# Mutational analysis of a nanobody designed against an AlpA family protein

The target was the AlpA family phage regulatory protein from Acinetobacter.

Target sequence: MSESTKKWLLLKEIASYSAQPEKQHVYKSGLNKGKVKIIKARPAKSGLLPVSEKTIWSWIRAGKFPKPIPLSESIRVWRVEEINEWISKKEEGITHE

Starting nanobody, numbered sequentially rather than by an antibody scheme: QVQLQESGGGSVQAGGSLKLSCAASGRTSSINTMGWFRQAPGQDREFVATINRGGITDYADSVKGRFTISRDNAKNTGYLQMNSLKPEDTAVYYCAATALFRTTLLQLYRYWGQGTQVTVSS

Folding the sequences together gives this model.
Amino acid sequence: MSESTKKWLLLKEIASYSAQPEKQHVYKSGLNKGKVKIIKARPAKSGLLPVSEKTIWSWIRAGKFPKPIPLSESIRVWRVEEINEWISKKEEGITHE
Amino acid sequence: QVQLQESGGGSVQAGGSLKLSCAASGRTSSINTMGWFRQAPGQDREFVATINRGGITDYADSVKGRFTISRDNAKNTGYLQMNSLKPEDTAVYYCAATALFRTTLLQLYRYWGQGTQVTVSS
Repeated sequence: MSESTKKWLLLKEIASYSAQPEKQHVYKSGLNKGKVKIIKARPAKSGLLPVSEKTIWSWIRAGKFPKPIPLSESIRVWRVEEINEWISKKEEGITHE
Repeated sequence: QVQLQESGGGSVQAGGSLKLSCAASGRTSSINTMGWFRQAPGQDREFVATINRGGITDYADSVKGRFTISRDNAKNTGYLQMNSLKPEDTAVYYCAATALFRTTLLQLYRYWGQGTQVTVSS
């Protein structure tokens, strides 16, 4: 079966995250003051773009990245062709400098 | 517009080695990730290895431990060192490039070379 036939991309496939070591957070104020939270370590994950999911959403809100297609209430996707079109526009902008 | 030119293909006996090169020219500032894909007779083109400007690599399972991708950013050239070659590695090998940070999906590679034949005989 061909690996070239991927139709849709998820946000987690587009965005990237840096590796983070395990950390302890001690709440300094509020109702949780003095409590310790263990923040789990996570490995780095590199997606199509070197930016976080938050940055992708910021770009969408600013009209700088294509809006997702809602397949369901919890599943949002992009067509591979839309990503290609977005790249082409970025490359045309570089060419016009 | 980016042009890619492969070199280093040829014939070798099983167990042998070859090193492929891919020279990029033109507006090479638009390239982030370079990759190698291959197509055997009667098969679809498939991912082999990719490397981005930061040195992040991906390998197809069938070549892990035998092939090494590298690049020289100053020369805009990518390399594929192929060791322990098997008859199953026989294919036309294509260099490809994309502006994207990291992907192994051939659909997302905008620039392609003409291909270089690699033949591994038993």

All structures and all judgments of binding below were computed, not measured.

## 1. R102I and T103E

The first mutant carried R102I and T103E in the nanobody's CDR3 loop, where R102 had rested against target S46 and T103 had grazed target L48. It ranked far lower than its parent, the starting design, which was kept. No reliable binding mode emerged, so the effect of removing a positive charge could not be separated from that of adding a negative one.

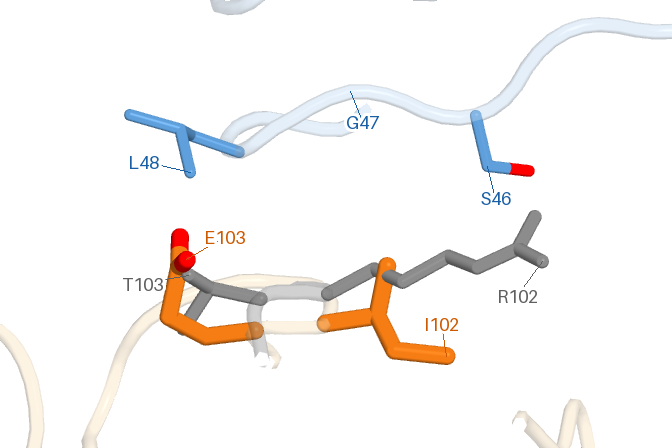
R102I and T103E are overlaid on the parent's pose near target S46, G47 and L48, with old side chains gray, new ones orange and target residues blue. In every panel, a dashed line is a polar contact in that particular model; some don't hold up in repeat predictions, and the text doesn't count them.

## 2. S30A and L108P

S30A changed a CDR1 serine that only brushed target E91, while L108P replaced a CDR3 leucine nestled against target L48, V80 and I83. The pair was predicted to be very harmful, and the nanobody could not be placed with confidence. Proline may have sacrificed hydrophobic contact and distorted the loop, although neither mutation was tested alone.

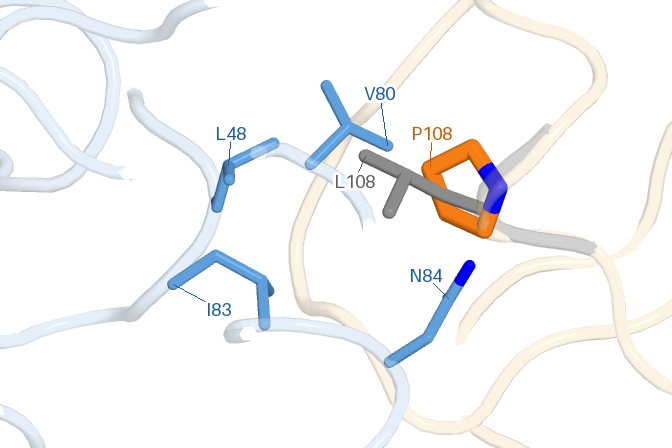
L108P is superimposed on the parent's pose beside target L48, V80, I83 and N84.

## 3. T103S and L108F

T103S trimmed the threonine lying near target L48, and L108F enlarged the leucine that met target L48, V80 and I83. This mutant greatly underperformed the parent in silico and gave no dependable complex. A phenyl ring may have been too bulky for the leucine's place, though T103S could also have contributed.

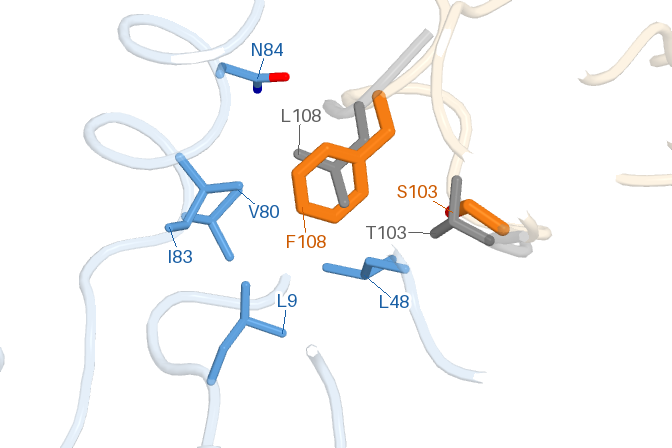
L108F and T103S are shown with target L9, L48, V80, I83 and N84.

## 4. F101S and R110Y

F101S and R110Y altered separate parts of CDR3. F101 had lain against target S46, L49 and P50, with a backbone hydrogen bond to L48; R110 had contacted target S88 and formed a salt bridge with E91. The mutant ranked far lower, and its position on the target was uncertain. Losing the aromatic packing, the charge pair or both could explain this.

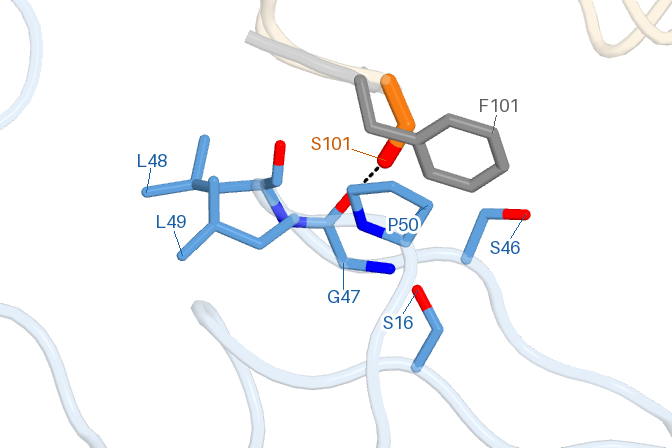
F101S appears beside target S16 and the loop from S46 to P50.

## 5. L106R and R110K

L106R replaced a CDR3 leucine touching target S4, and R110K exchanged the arginine at target S88 and E91 for another basic residue. Together they were predicted to be harmful. K110 kept the salt bridge but not the S88 contact, R106 only skimmed S4, and nanobody Y111 stopped packing against E91. Preserving the charge pair was apparently insufficient when the surrounding packing thinned, though either mutation could have been responsible.

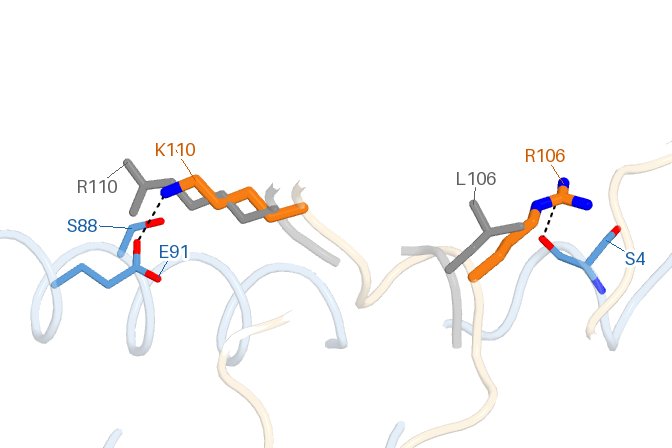
R110K and L106R are drawn with target S4, S88 and E91.

## 6. I56M and F101P

I56M changed a CDR2 residue in marginal contact with target S46, and F101P removed the ring lying on target S46, L49 and P50. In silico, the mutant underperformed by a wide margin, with no trustworthy pose. Proline lacks both an aromatic ring and a backbone NH, so it may have disrupted the packing and the backbone pairing with target L48. The part played by I56M remained unknown.

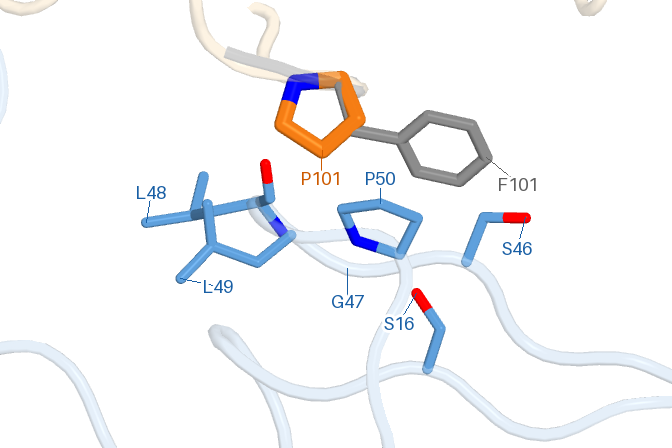
F101P is laid onto the parent's pose near target S46, L48, L49 and P50.

## 7. F101Y

F101Y added a hydroxyl to the ring that contacted target S46, L49 and P50. It was predicted to be harmless, ranking about level with the parent, and was not adopted. Tyrosine reproduced the packing and the backbone hydrogen bond to target L48, suggesting that the ring mattered and the hydroxyl added little.

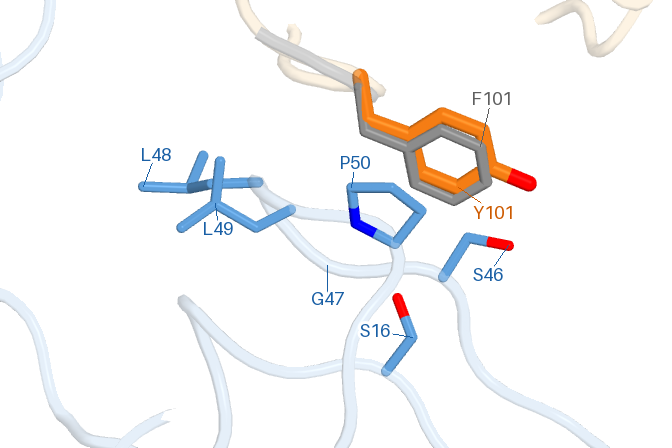
F101Y is shown against target S16 and residues S46 to P50.

## 8. L105F and Q107I

In CDR3, L105F enlarged a leucine resting on target K6. Q107I replaced a glutamine that touched target S4 and V80, hydrogen-bonded to the K6 backbone and used its own backbone to bond with N84. The combination ranked far lower and yielded no convincing complex. Isoleucine's side chain cannot form hydrogen bonds, a plausible cause, but added bulk at position 105 could not be excluded.

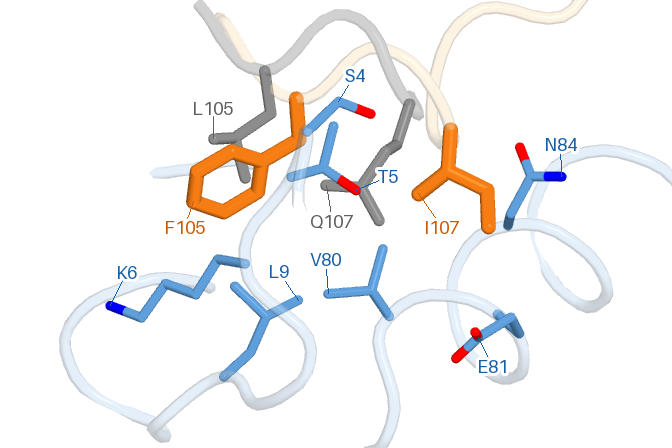
Q107I and L105F appear with target residues including S4, K6, V80 and N84.

## 9. L108I

L108I alone swapped the leucine contacting target L48, V80 and I83 for its isomer. The mutation was predicted to be severely harmful, leaving no well-defined binding mode. Because size and hydrophobicity hardly changed, the site probably depended on shape: isoleucine branches closer to the backbone than leucine does.

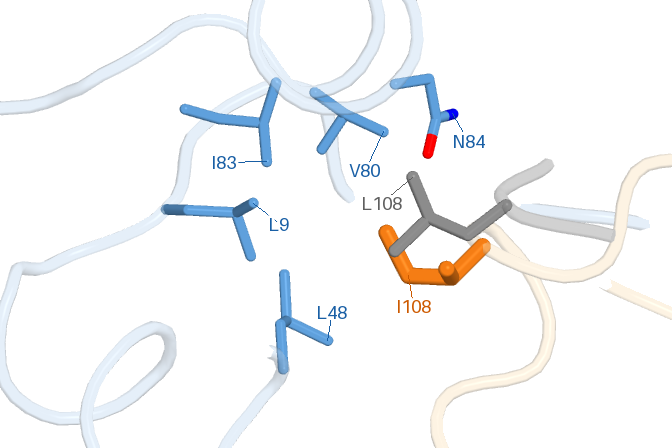
L108I is drawn among target L9, L48, V80, I83 and N84.

## 10. S30N

S30N lengthened the CDR1 serine that scarcely reached target E91. The mutant outperformed the starting design in silico and became the new parent. N30 packed against E91, so its longer polar side chain probably helped by closing a gap next to the target helix.

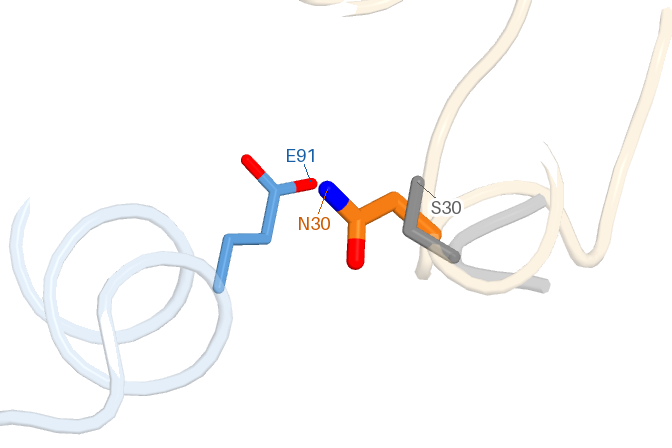
S30N is shown next to target E91.

## 11. L100Y

L100Y replaced a CDR3 leucine that, in the new parent, sat against target L48, L49 and I87. It ranked far lower, and no pose could be assigned with confidence. This nonpolar patch may have had no room for a larger ring bearing a polar hydroxyl.

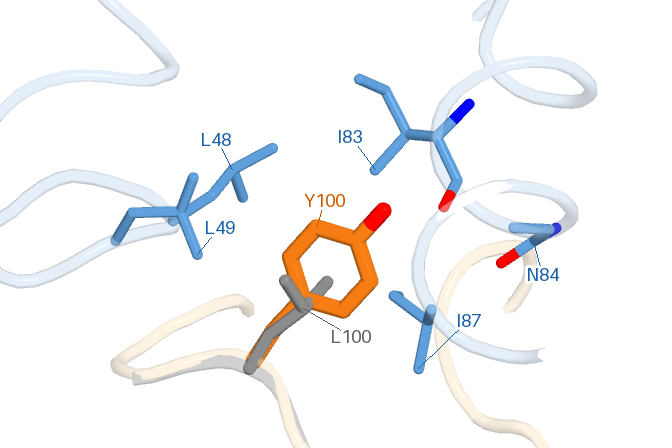
L100Y is overlaid on the parent's pose with target L48, L49, I83, N84 and I87.

## 12. F101E

F101E put an acid in place of the ring covering target S46, L49 and P50. The mutant underperformed heavily in silico and lacked a reliable pose. A carboxylate is costly to remove from water and was probably a poor partner for the target's leucine and proline.

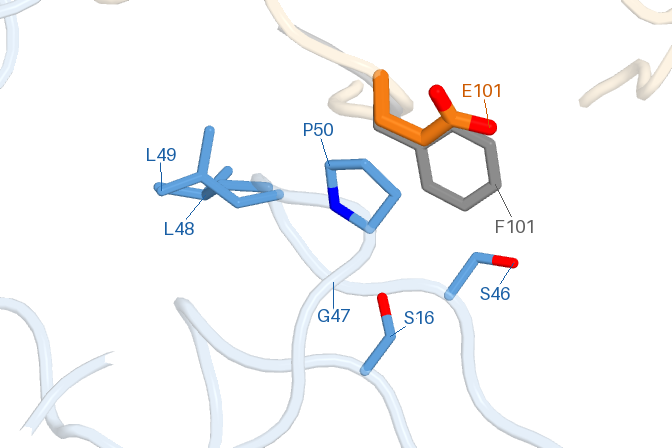
F101E appears alongside target S16 and the S46 to P50 loop.

## 13. F101Y and R102Y

F101Y, at the ring touching target S46, L49 and P50, was combined with R102Y, at the arginine touching S46. The pair was predicted to be helpful, and both joined S30N in the parent.

Y101 preserved the earlier contacts, while Y102 stayed against S46 and added a backbone hydrogen bond with target G47. Nanobody A99 and L100 gained packing with target I87 and I83, respectively, although L106 lost its contact with target S4 and Q107 those with target T5 and V80. Since F101Y had been neutral earlier, R102Y was the likelier contributor, perhaps by reseating the loop, but it was not tested alone.

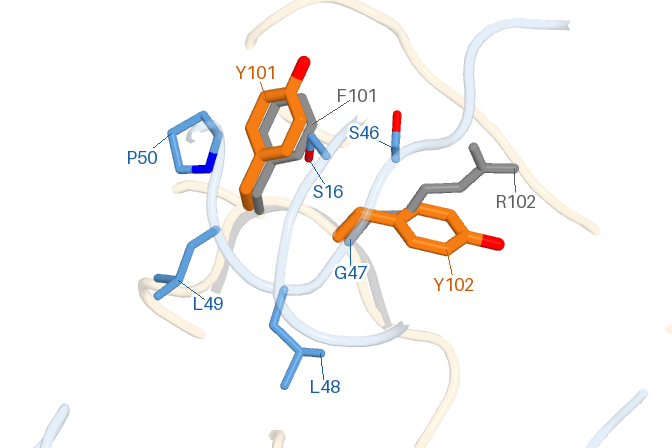
F101Y and R102Y are shown with target S16 and residues S46 to P50.

## 14. I56R and Y101D

I56R placed a positive charge at the fringe of target S46, and Y101D substituted an acid for the ring on target S46, L49 and P50. The mutant ranked far lower than the updated parent and could not be reliably positioned. This fitted a need for an aromatic residue at position 101, without ruling out harm from I56R.

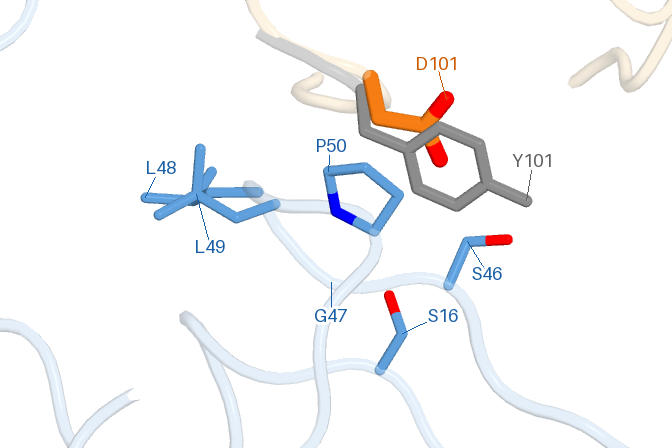
Y101D is drawn near target S46, G47, L48, L49 and P50.

## 15. T103L and L108R

T103L altered the threonine bordering target L48, and L108R replaced the leucine set against target L48, V80 and I83. These mutations were predicted to be very harmful, and no credible complex resulted. Burying a charge among nonpolar residues was a likely penalty, though the effect of T103L was not separated.

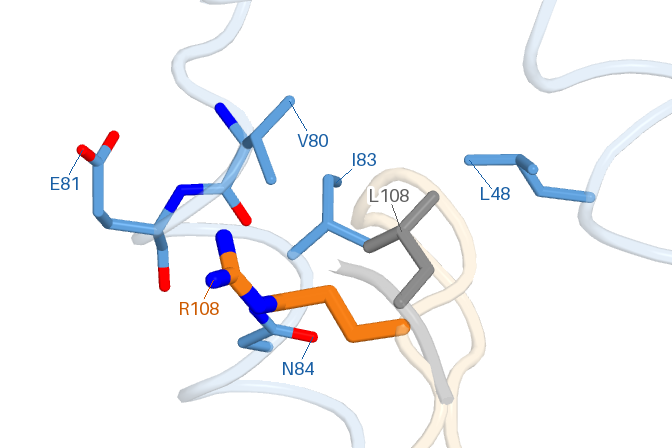
L108R is superimposed on the parent's pose near target L48, V80, E81, I83 and N84.

## 16. L100Y

L100Y was introduced into the current parent, where the leucine contacted target L48, I83 and I87. It again ranked far lower, without a dependable pose. The same result in both backgrounds strengthened the inference that tyrosine fitted this patch poorly.

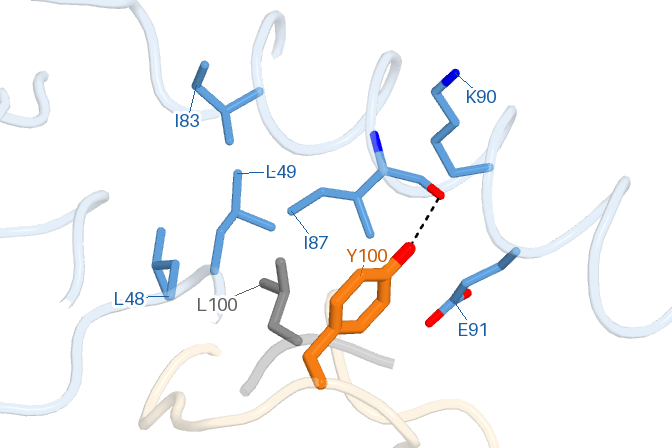
L100Y appears with target residues including L48, L49, I83 and I87.

## 17. L108I

L108I was made in the current parent, whose leucine still met target L48, V80 and I83. The mutant greatly underperformed in silico, and its placement was unresolved. The mutations acquired elsewhere had apparently not relaxed the preference for leucine's shape.

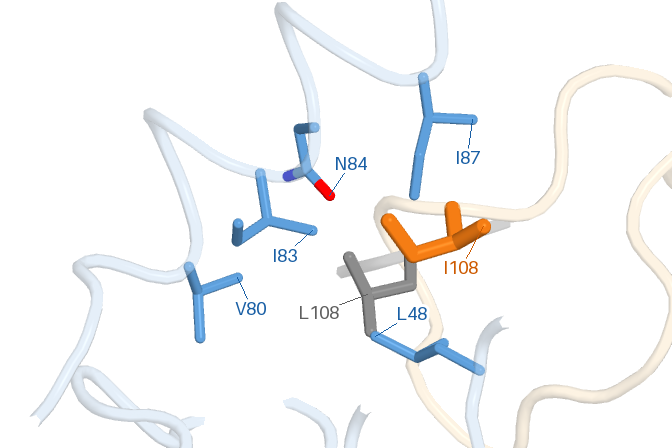
L108I is shown beside target L48, V80, I83, N84 and I87.

## 18. Y102R and Q107R

Y102R restored arginine where tyrosine had engaged target S46 and G47. Q107R replaced the glutamine that touched target S4 and hydrogen-bonded to K6 and N84. The mutant ranked far lower.

R107 kept those hydrogen bonds, traded S4 for target V80 and formed a salt bridge with target E81. R102 still touched S46 but lacked the backbone bond to G47, and nanobody A99 lost its packing on target I87. The new salt bridge seemingly could not offset these losses, although each mutation's share was unclear.

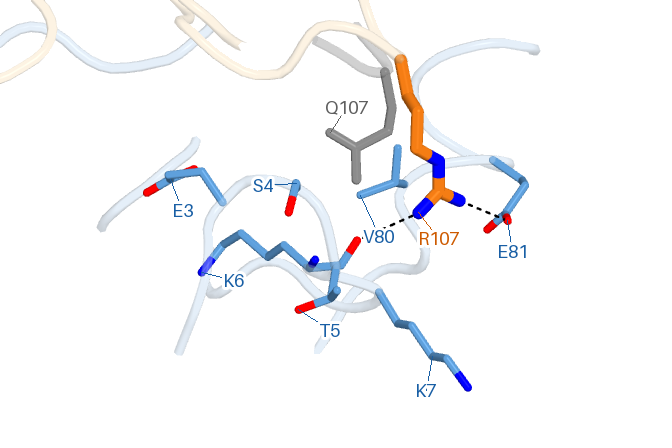
Q107R is drawn with target E3 to K7, V80 and E81.

## 19. Y102F and L106A

Y102F removed the hydroxyl from the residue engaging target S46 and G47, and L106A shortened a leucine that no longer had a consistent target contact. This mutant ranked higher, and both mutations were kept.

F102 retained the packing and the backbone bond, while A106 lightly brushed target E3. Nanobody Q107 gained packing against target K6, and R110 lost its packing against target S88. The hydroxyl and the leucine thus seemed dispensable, but the contacts did not clearly explain the gain or assign it to either mutation.

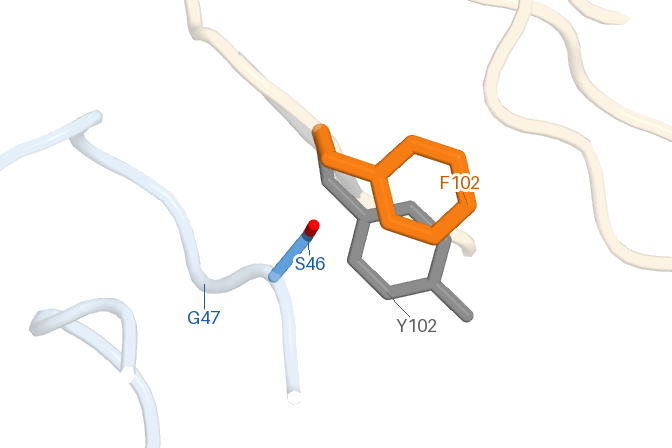
Y102F is shown with target S46 and G47.

## The resulting design and the target's preferences

The best design carried S30N, F101Y, R102F and L106A relative to the start. It ranked far higher than the starting nanobody, and its interface was predicted with moderate confidence.

Final sequence: QVQLQESGGGSVQAGGSLKLSCAASGRTSNINTMGWFRQAPGQDREFVATINRGGITDYADSVKGRFTISRDNAKNTGYLQMNSLKPEDTAVYYCAATALYFTTLAQLYRYWGQGTQVTVSS

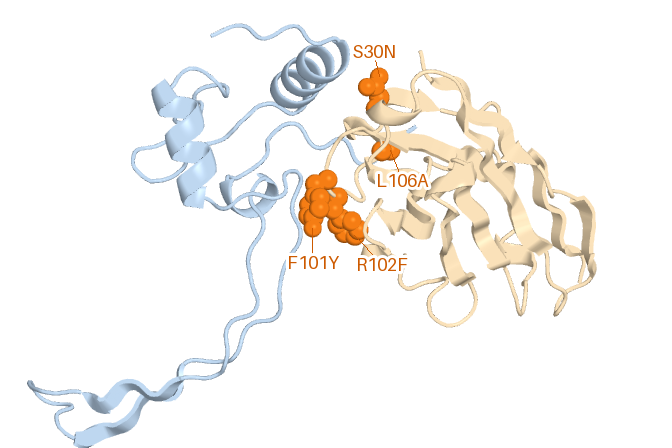
The whole final complex is shown with the target pale blue, the nanobody pale orange and the side chains changed by S30N, F101Y, R102F and L106A as orange spheres.

CDR3 carried most of the modelled interface. Nanobody L100 and L108 covered a hydrophobic surface formed by target loop residue L48 and helical residues V80, I83 and I87. The predictions favored leucine at both positions, rejecting tyrosine at 100 and even isoleucine at 108.

Along the target's S46 to P50 loop, they favored aromatic side chains combined with backbone hydrogen bonding. Phenylalanine and tyrosine served about equally at nanobody position 101, and either ring at 102 accompanied an added bond to target G47.

Polar contacts surrounded this core. Nanobody Q107 hydrogen-bonded to target K6 and N84, while N30, R110 and Y111 converged on target E91. In the final model, R110 also formed a hydrogen bond with target S88 and a salt bridge with E92. Framework residues D44 and R45 reached target S2 and E3, although neither was probed by mutation.

Overall, the predictions favored a binder with leucines at 100 and 108, aromatics at 101 and 102, and asparagine at 30, with alanine sufficient at 106. They also supported keeping Q107 and R110, though only through paired mutations. They argued against losing the ring at 101, and against introducing charge, proline, extra bulk or altered branching where the leucines met the target.